# Reshaping a minibinder against a Bro-N domain-containing protein

A tryptophan near the end of the chain was the landmark of the site on this target, a Bro-N domain-containing protein. Side chains from two helices and a loop of the starting minibinder gathered around its broad ring.

Target sequence: MTKKESIQLFEQKQVRSLWDDAAHEKWYFSVVDVILFLTGQETYQGARNYWKVLKSRLLKEGNETVTNCNRLKLQAQDGKMRMTDVADTEQLFRVIQSVPSKKAEPFKLWLAKVGR

Starting binder: SSRPGDLSLNDVALRVAVDFEYRLTERRALRAGLSEEESRAAIDAAARRAIAKFRRMSYRGEGLASYETEVARVEEIRAVYLEKLERYYAARR

Co-folded model of the target and the binder:
Amino acid sequence: MTKKESIQLFEQKQVRSLWDDAAHEKWYFSVVDVILFLTGQETYQGARNYWKVLKSRLLKEGNETVTNCNRLKLQAQDGKMRMTDVADTEQLFRVIQSVPSKKAEPFKLWLAKVGR
Amino acid sequence: SSRPGDLSLNDVALRVAVDFEYRLTERRALRAGLSEEESRAAIDAAARRAIAKFRRMSYRGEGLASYETEVARVEEIRAVYLEKLERYYAARR
Repeated sequence: MTKKESIQLFEQKQVRSLWDDAAHEKWYFSVVDVILFLTGQETYQGARNYWKVLKSRLLKEGNETVTNCNRLKLQAQDGKMRMTDVADTEQLFRVIQSVPSKKAEPFKLWLAKVGR
Repeated sequence: SSRPGDLSLNDVALRVAVDFEYRLTERRALRAGLSEEESRAAIDAAARRAIAKFRRMSYRGEGLASYETEVARVEEIRAVYLEKLERYYAARR
């Protein structure tokens, strides 16, 4: 799979997102949704487990910015509102760079090209 | 208030990349004690840099979205940062 093909495959994936114009005037994104797509997990439970392990590793490495994500109620696929770790763009950038998945590499390379 | 929305993963990536440039620019400007005019100019320069990068990547077929969509995200987020700067400096007058 080429970089272009990998990037196009991500175009159809949806990430639960929230614009907060009252407190911080920024977007928040569901971390688990991003993890699901970048790691190829088959279920949201698998993605939650992946995030738990990754978050624990990042905490051990002293990366409190990433591990201090807010928790907000977002609508789950079954329609119920559930507390979910959300990240702003800065936190999400660091989470993405920390994902060791081969599936994430084209995405991480793209971010590095633009962010530098 | 907050407004929920589902965004494509590519749109999320665009916002992450664009916001990173503006956030870094804002932090440097405020730490350096720049004037409001200088800080706004720095944000505008960051927008121009991002557009130039997206243009080059578009020529190479490496964009996450159309060039027009990428530029629209740069301009949308620029407006957010200019408003933030206005509030910051107004509070200090």

Besides surrounding this residue, Trp110, the binder paired its opening strand with the target's strand from Val15 to Trp19, and laid its first helix across a largely hydrophobic surface. All structures and binding effects here were computed rather than measured, and may be mistaken. Each mutant was made from, and compared with, the best design so far, called the template.

## Mutant 1

By the model's reckoning, changing leucine 7 to aspartate and leucine 9 to phenylalanine made a far weaker binder. The binder's Leu7 had rested on target Ser17 and Trp27, while Leu9 reached a hydrophobic cluster including target Phe10, Phe37 and Phe107. The mutant could not be placed reliably. Burying aspartate's charge may have been costly, although the pair of mutations left the cause open.

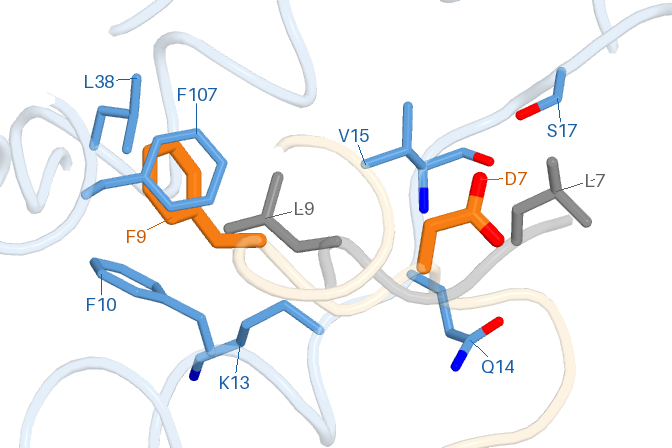
Leucine 7 to aspartate and leucine 9 to phenylalanine, laid onto the earlier pose, with old side chains gray, new ones orange, and target residues including Phe10, Val15 and Ser17 blue. Each close-up shows one of several predicted models, with close polar atoms joined by dashes; the description keeps to bonds found in a majority of the models.

## Mutant 2

The mutant with alanine 13 to arginine and leucine 14 to valine was predicted to bind less tightly than the template. In the binder's first helix, Ala13 had touched target Phe107, and Leu14 target Trp110. The binder now sat differently, with Arg13 against target Val53 and Val14 lacking a lasting partner. A long, charged side chain probably suited this oily patch poorly.

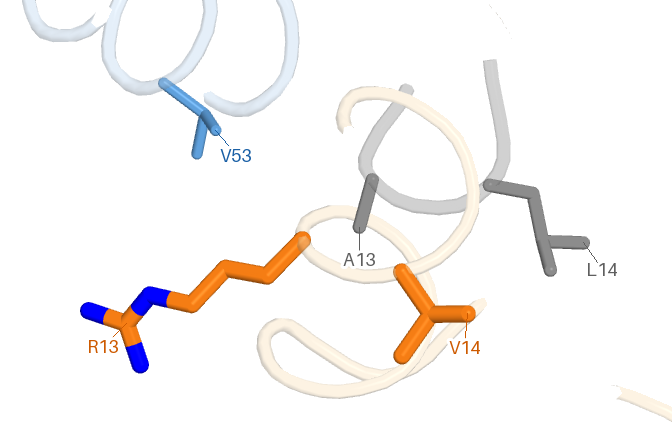
Alanine 13 to arginine and leucine 14 to valine with target Val53, the old binder laid onto the new pose.

## Mutant 3

In the calculations, phenylalanine 20 to arginine appeared to boost binding greatly. From the first helix, Phe20 had only grazed target Gly115, whereas Arg20 lay against target Phe93. Arginine's long stem and flat, charged tip both suit aromatic rings, which may explain the gain. This mutant became the template.

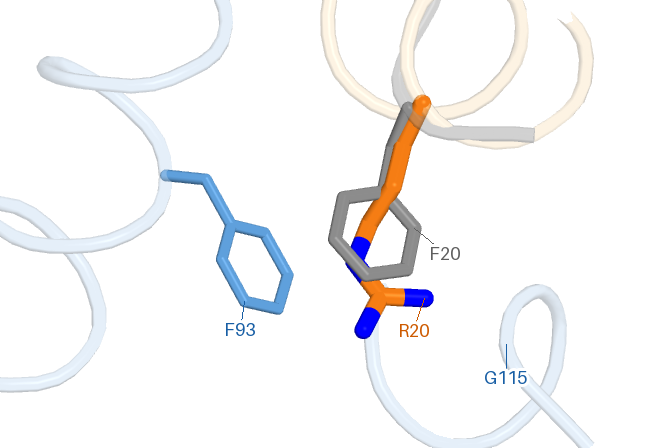
Phenylalanine 20 to arginine, with target Phe93 and Gly115.

## Mutant 4

The expected effect on affinity of arginine 23 to lysine, arginine 27 to lysine and leucine 64 to tyrosine was severely detrimental. Both arginines had formed salt bridges with target Glu90, and neither lysine kept one despite having the same charge. In the binder's loop, Tyr64 gave up leucine's contacts with target Ile7 and Trp110, and nearby hydrogen bonds to both vanished. Either set of losses could have mattered.

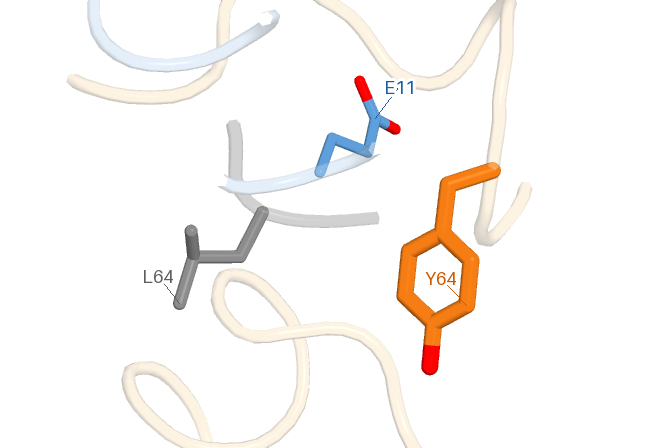
Leucine 64 to tyrosine with target Glu11, the old binder laid onto the new pose.

## Mutant 5

With arginine 3 to isoleucine, valine 16 to leucine and glycine 63 to tyrosine swapped in, the binder ended up weaker in the model. Ile3 preserved the backbone pairing with target Trp19, Leu16 traded target Phe93 for Leu111, and Tyr63 only skimmed the target. The binder's loop may have needed glycine's flexibility, but the contacts revealed no clear cause.

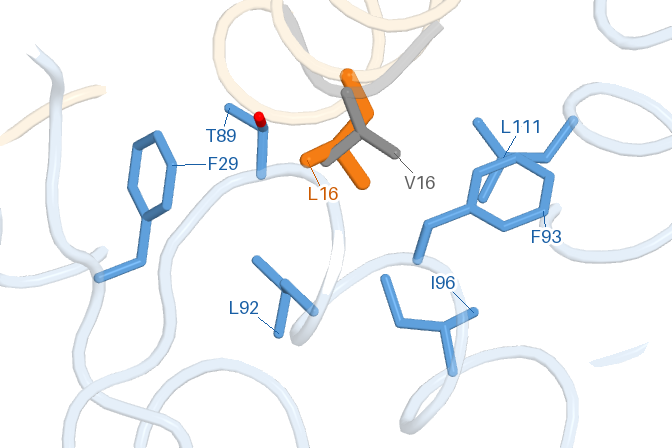
Valine 16 to leucine, with target Thr89, Leu92, Phe93 and Leu111.

## Mutant 6

As the model judged it, serine 8 to threonine with alanine 17 to tyrosine gave a far weaker binder. On the strand, Thr8 settled against target Glu11. On the first helix, Tyr17 kept alanine's contacts with target Trp110 and Val114 and added Gly115. These added contacts did not explain the drop, a reminder that touching more of a target need not help.

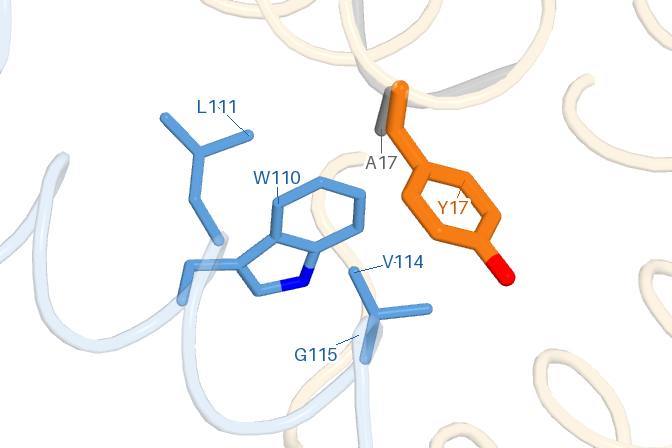
Alanine 17 to tyrosine, with target Trp110, Leu111, Val114 and Gly115.

## Mutant 7

The mutant carrying alanine 13 to isoleucine and glutamate 83 to arginine was expected to bind more tightly. Ala13 had reached only target Phe107, while Ile13 also met Ile96, Trp110 and Leu111, apparently filling a hydrophobic hollow. On the binder's third helix, Arg83 replaced a like-charge encounter with target Glu25 by a salt bridge. Either could have helped, and both entered the template.

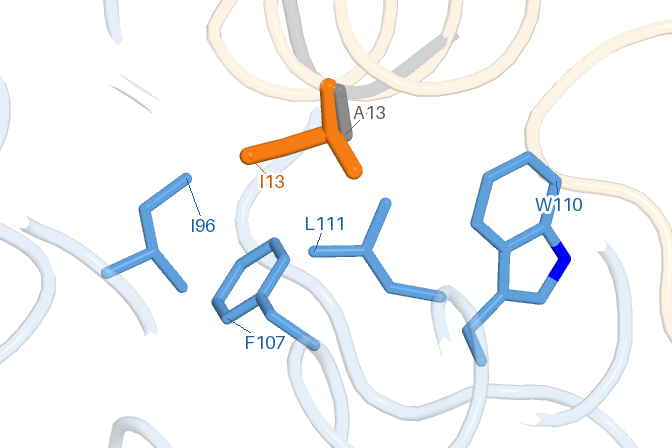
Alanine 13 to isoleucine, with target Ile96, Phe107, Trp110 and Leu111.

## Mutant 8

According to the predictions, serine 2 to aspartate, leucine 9 to phenylalanine and leucine 64 to isoleucine together appeared neutral. Phe9 extended its packing to target Val34 and Leu38, and Ile64 added target Phe107, but Asp2 brought a negative charge near target Asp20. The template stayed. Tolerance of Phe9 here suggested that Asp7 had been the main trouble in mutant 1.

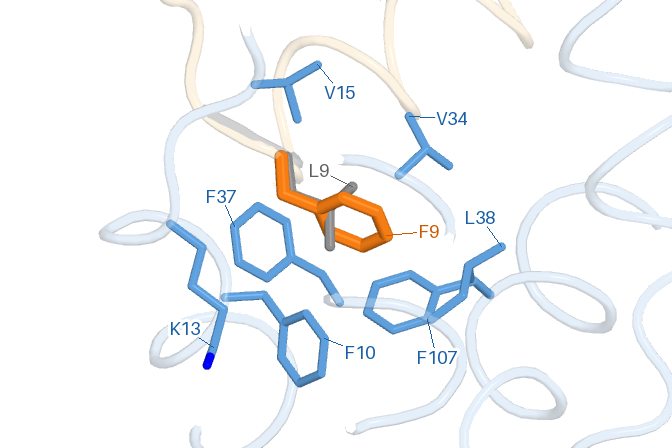
Leucine 9 to phenylalanine, with target Phe10, Val34, Phe37, Leu38 and Phe107.

## Mutant 9

For glycine 5 to tyrosine, alanine 17 to tryptophan and glycine 61 to serine, no net effect on affinity was expected. Tyr5 leaned on target Trp19 and Trp27, while the binder's Arg3 and Pro4 lost packing. Trp17 added target Leu111 and Gly115, and Ser61 brushed target Lys4. None was kept, but the fit of tryptophan argued against bulk alone explaining mutant 6.

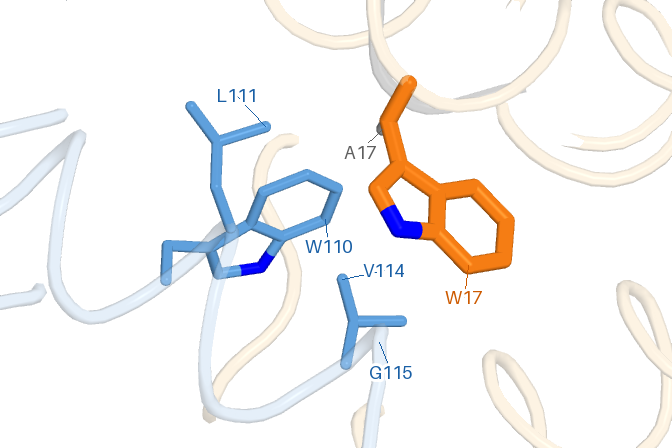
Alanine 17 to tryptophan, with target Trp110, Leu111, Val114 and Gly115.

## Mutant 10

Once aspartate 6 to alanine and alanine 17 to isoleucine were introduced, the binder came out weaker in the prediction. Ala6 still touched target Gln14. Ile17 gained target Leu111, but the binder's Ile13, one helical turn away, lost it. The two isoleucines may have competed for space, though a cost from Ala6 could not be excluded.

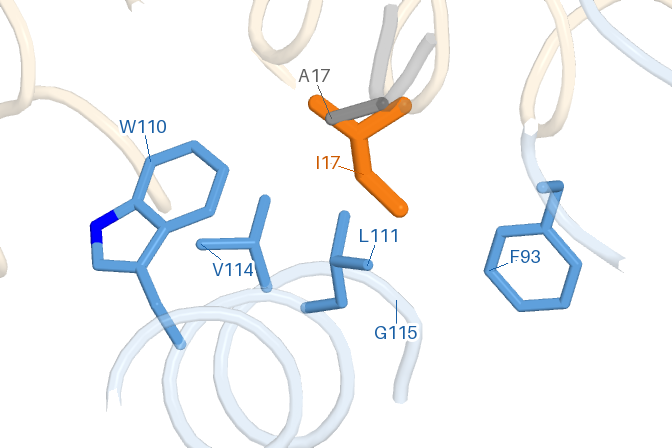
Alanine 17 to isoleucine, with target Phe93, Trp110, Leu111 and Val114.

## Mutant 11

By the model's estimate, leucine 7 to phenylalanine with leucine 64 to isoleucine made about as good a binder as the template, which was retained. Phe7 kept the strand pairing and reached target Phe29, while the binder's Arg15 left target Trp27. Ile64 stayed on target Trp110 but exchanged Ile7 for Phe107. Both positions seemed to accept some hydrophobic variation.

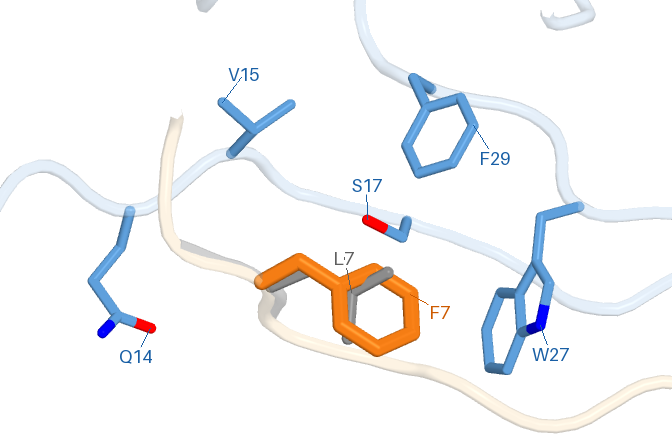
Leucine 7 to phenylalanine, with target Val15, Ser17, Trp27 and Phe29.

## Mutant 12

Taken alone, leucine 7 to isoleucine gave a mutant predicted to bind about as tightly as the template. Like phenylalanine, Ile7 held the backbone hydrogen bond to target Val15 and added Phe29, while the binder's Arg15 again lost target Trp27. The exchange looked even, and Leu7 remained.

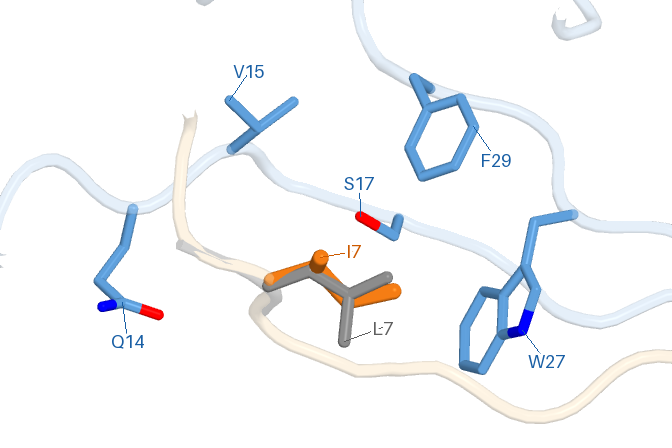
Leucine 7 to isoleucine, with target Val15, Ser17, Trp27 and Phe29.

## Mutant 13

As computed, arginine 15 to glutamate, phenylalanine 54 to leucine and methionine 57 to isoleucine appeared to compromise binding badly. Glu15 still lay on target Trp27 and added Phe29. On the second helix, however, Phe54 and Met57 had both covered target Trp110 and Val114. Leu54 made no persistent contact and Ile57 kept only Trp110, so thinning this cover was a plausible cause.

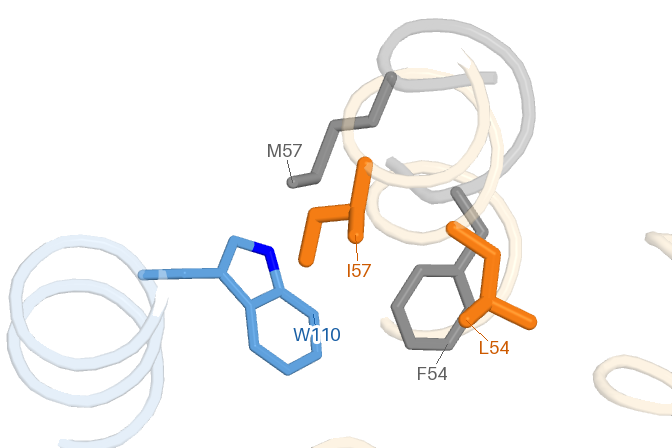
Phenylalanine 54 to leucine and methionine 57 to isoleucine with target Trp110, the old binder laid onto the new pose.

## Mutant 14

The modelled effect on affinity of aspartate 6 to proline and valine 16 to leucine was negligible. Pro6 loosened the contact with target Gln14, while Leu16 kept valine's partners, target Thr89, Leu92 and Phe93. Neither was adopted. The result hinted that the loss in mutant 5 had involved its other mutations.

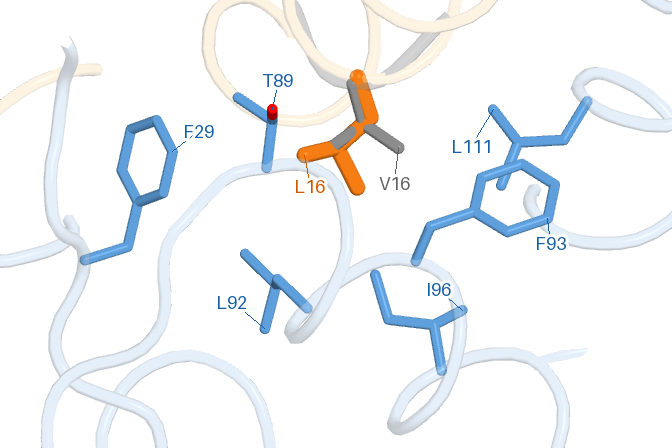
Valine 16 to leucine, with target Thr89, Leu92 and Phe93.

## Mutant 15

With asparagine 10 to arginine and methionine 57 to phenylalanine in place, the binder was predicted to bind just like the template. Arg10 gained a salt bridge to target Glu11, while Phe57 held target Lys113 and Val114 but lost Trp110. These changes may have cancelled, or each may have mattered little. The template was unchanged.

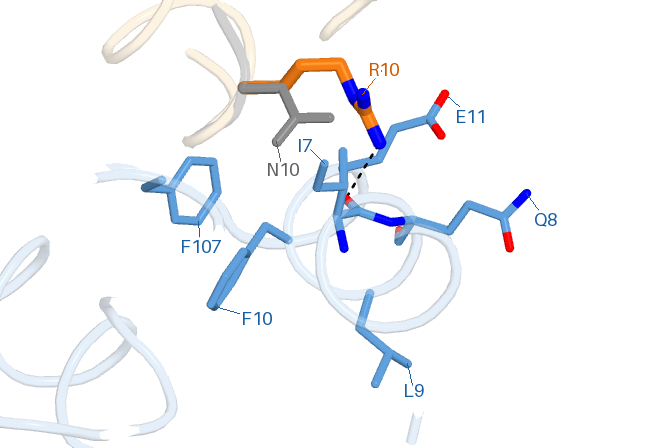
Asparagine 10 to arginine, with target Ile7, Phe10 and Glu11.

## Mutant 16

In the model's assessment, leucine 7 to phenylalanine, aspartate 19 to proline and lysine 53 to isoleucine produced a far weaker binder, and its pose shifted. Pro19 lost aspartate's hydrogen bond to target Thr89, and Ile53 lost lysine's bonds to the backbone of target Val114 and Arg116. Proline also tends to disrupt helices. Since Phe7 had been tolerated earlier, the other two mutations were the likelier causes.

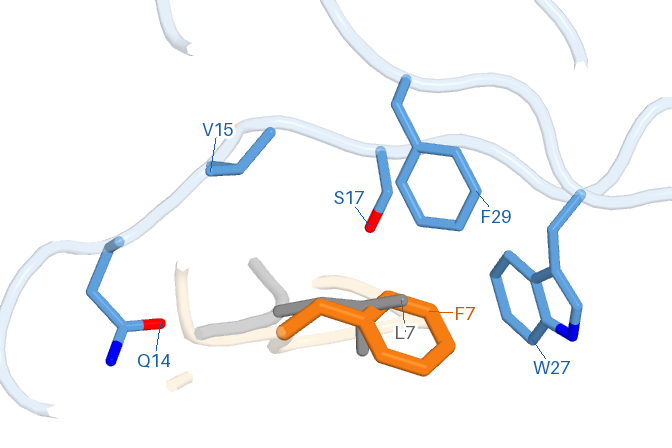
Leucine 7 to phenylalanine, with target Ser17, Trp27 and Phe29.

## Mutant 17

The mutant combining glycine 5 to alanine, aspartate 6 to arginine and alanine 50 to leucine was computed to bind more tightly. Ala5 added a contact with target Trp27 and may have steadied the strand. Arg6 lay along target Gln14 and Arg16, despite sharing the latter's charge, while Leu50 on the second helix just reached target Val114. Their contributions could not be separated, and all three were carried forward.

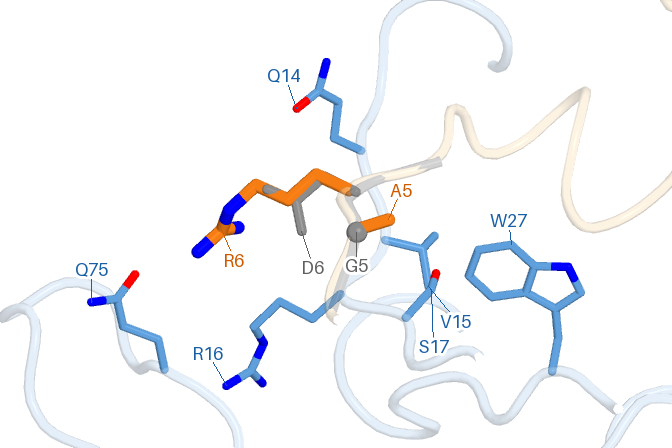
Glycine 5 to alanine and aspartate 6 to arginine, with target Gln14, Arg16, Ser17 and Trp27.

## Mutant 18

In the predictions, serine 2 to glycine with alanine 79 to glycine appeared neutral. Gly2 largely let go of target Leu18, and the binder's Ser1 lost its hydrogen bond to target Asp21, suggesting that this tip contributed little. Position 79, on the third helix, had no stable contact before or after. The template stood.

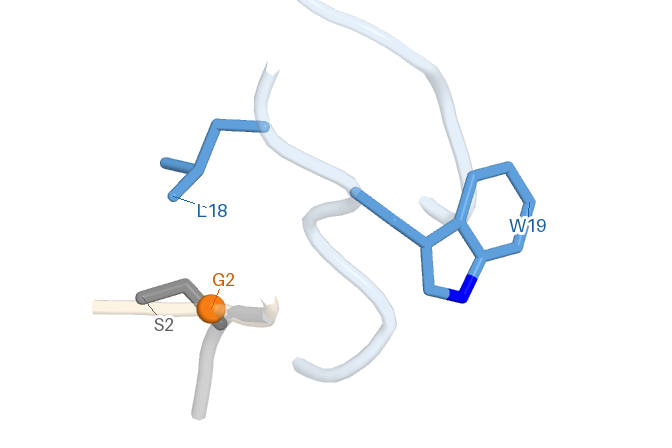
Serine 2 to glycine, with target Leu18 and Trp19.

## The overall best design

Mutant 17 ranked highest and was predicted to bind far better than the start. It carried glycine 5 to alanine, aspartate 6 to arginine, alanine 13 to isoleucine, phenylalanine 20 to arginine, alanine 50 to leucine and glutamate 83 to arginine.

Final binder: SSRPARLSLNDVILRVAVDREYRLTERRALRAGLSEEESRAAIDAAARRLIAKFRRMSYRGEGLASYETEVARVEEIRAVYLRKLERYYAARR

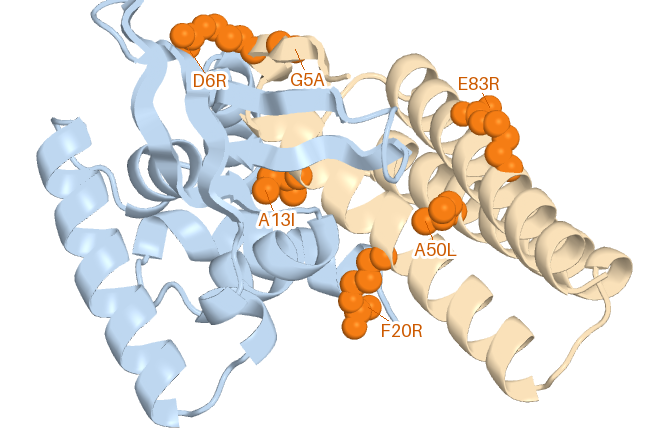
The final complex, with the target pale blue, the binder pale orange and side chains that differ from the start as orange spheres.

## What this target wanted from a binder

The predictions favored a strand paired with target Val15, Ser17 and Trp19, beside hydrophobic side chains at binder positions 7, 9, 13 and 16. Isoleucine suited position 13, while the others accepted alternatives without evident gain. Around target Trp110, the favored set was the binder's Leu14, Ala17, Phe54, Met57 and an aliphatic residue at 64.

Around this core, the predictions favored arginine at binder position 20 against target Phe93, the only gain traced to a single mutation. The best design also used arginines at 23 and 27 for target Glu90 and at 83 and 87 for target Glu25, kept hydrogen bonds from its Asp19 and Lys53, and held Ala5, Arg6 and Leu50 as a group.

The changes to avoid were inferred from combined mutations and so were less certain: charge at binder position 7 or 13, proline within the first helix, lysines facing target Glu90, and substitutions that stripped several contacts from target Trp110 and Val114.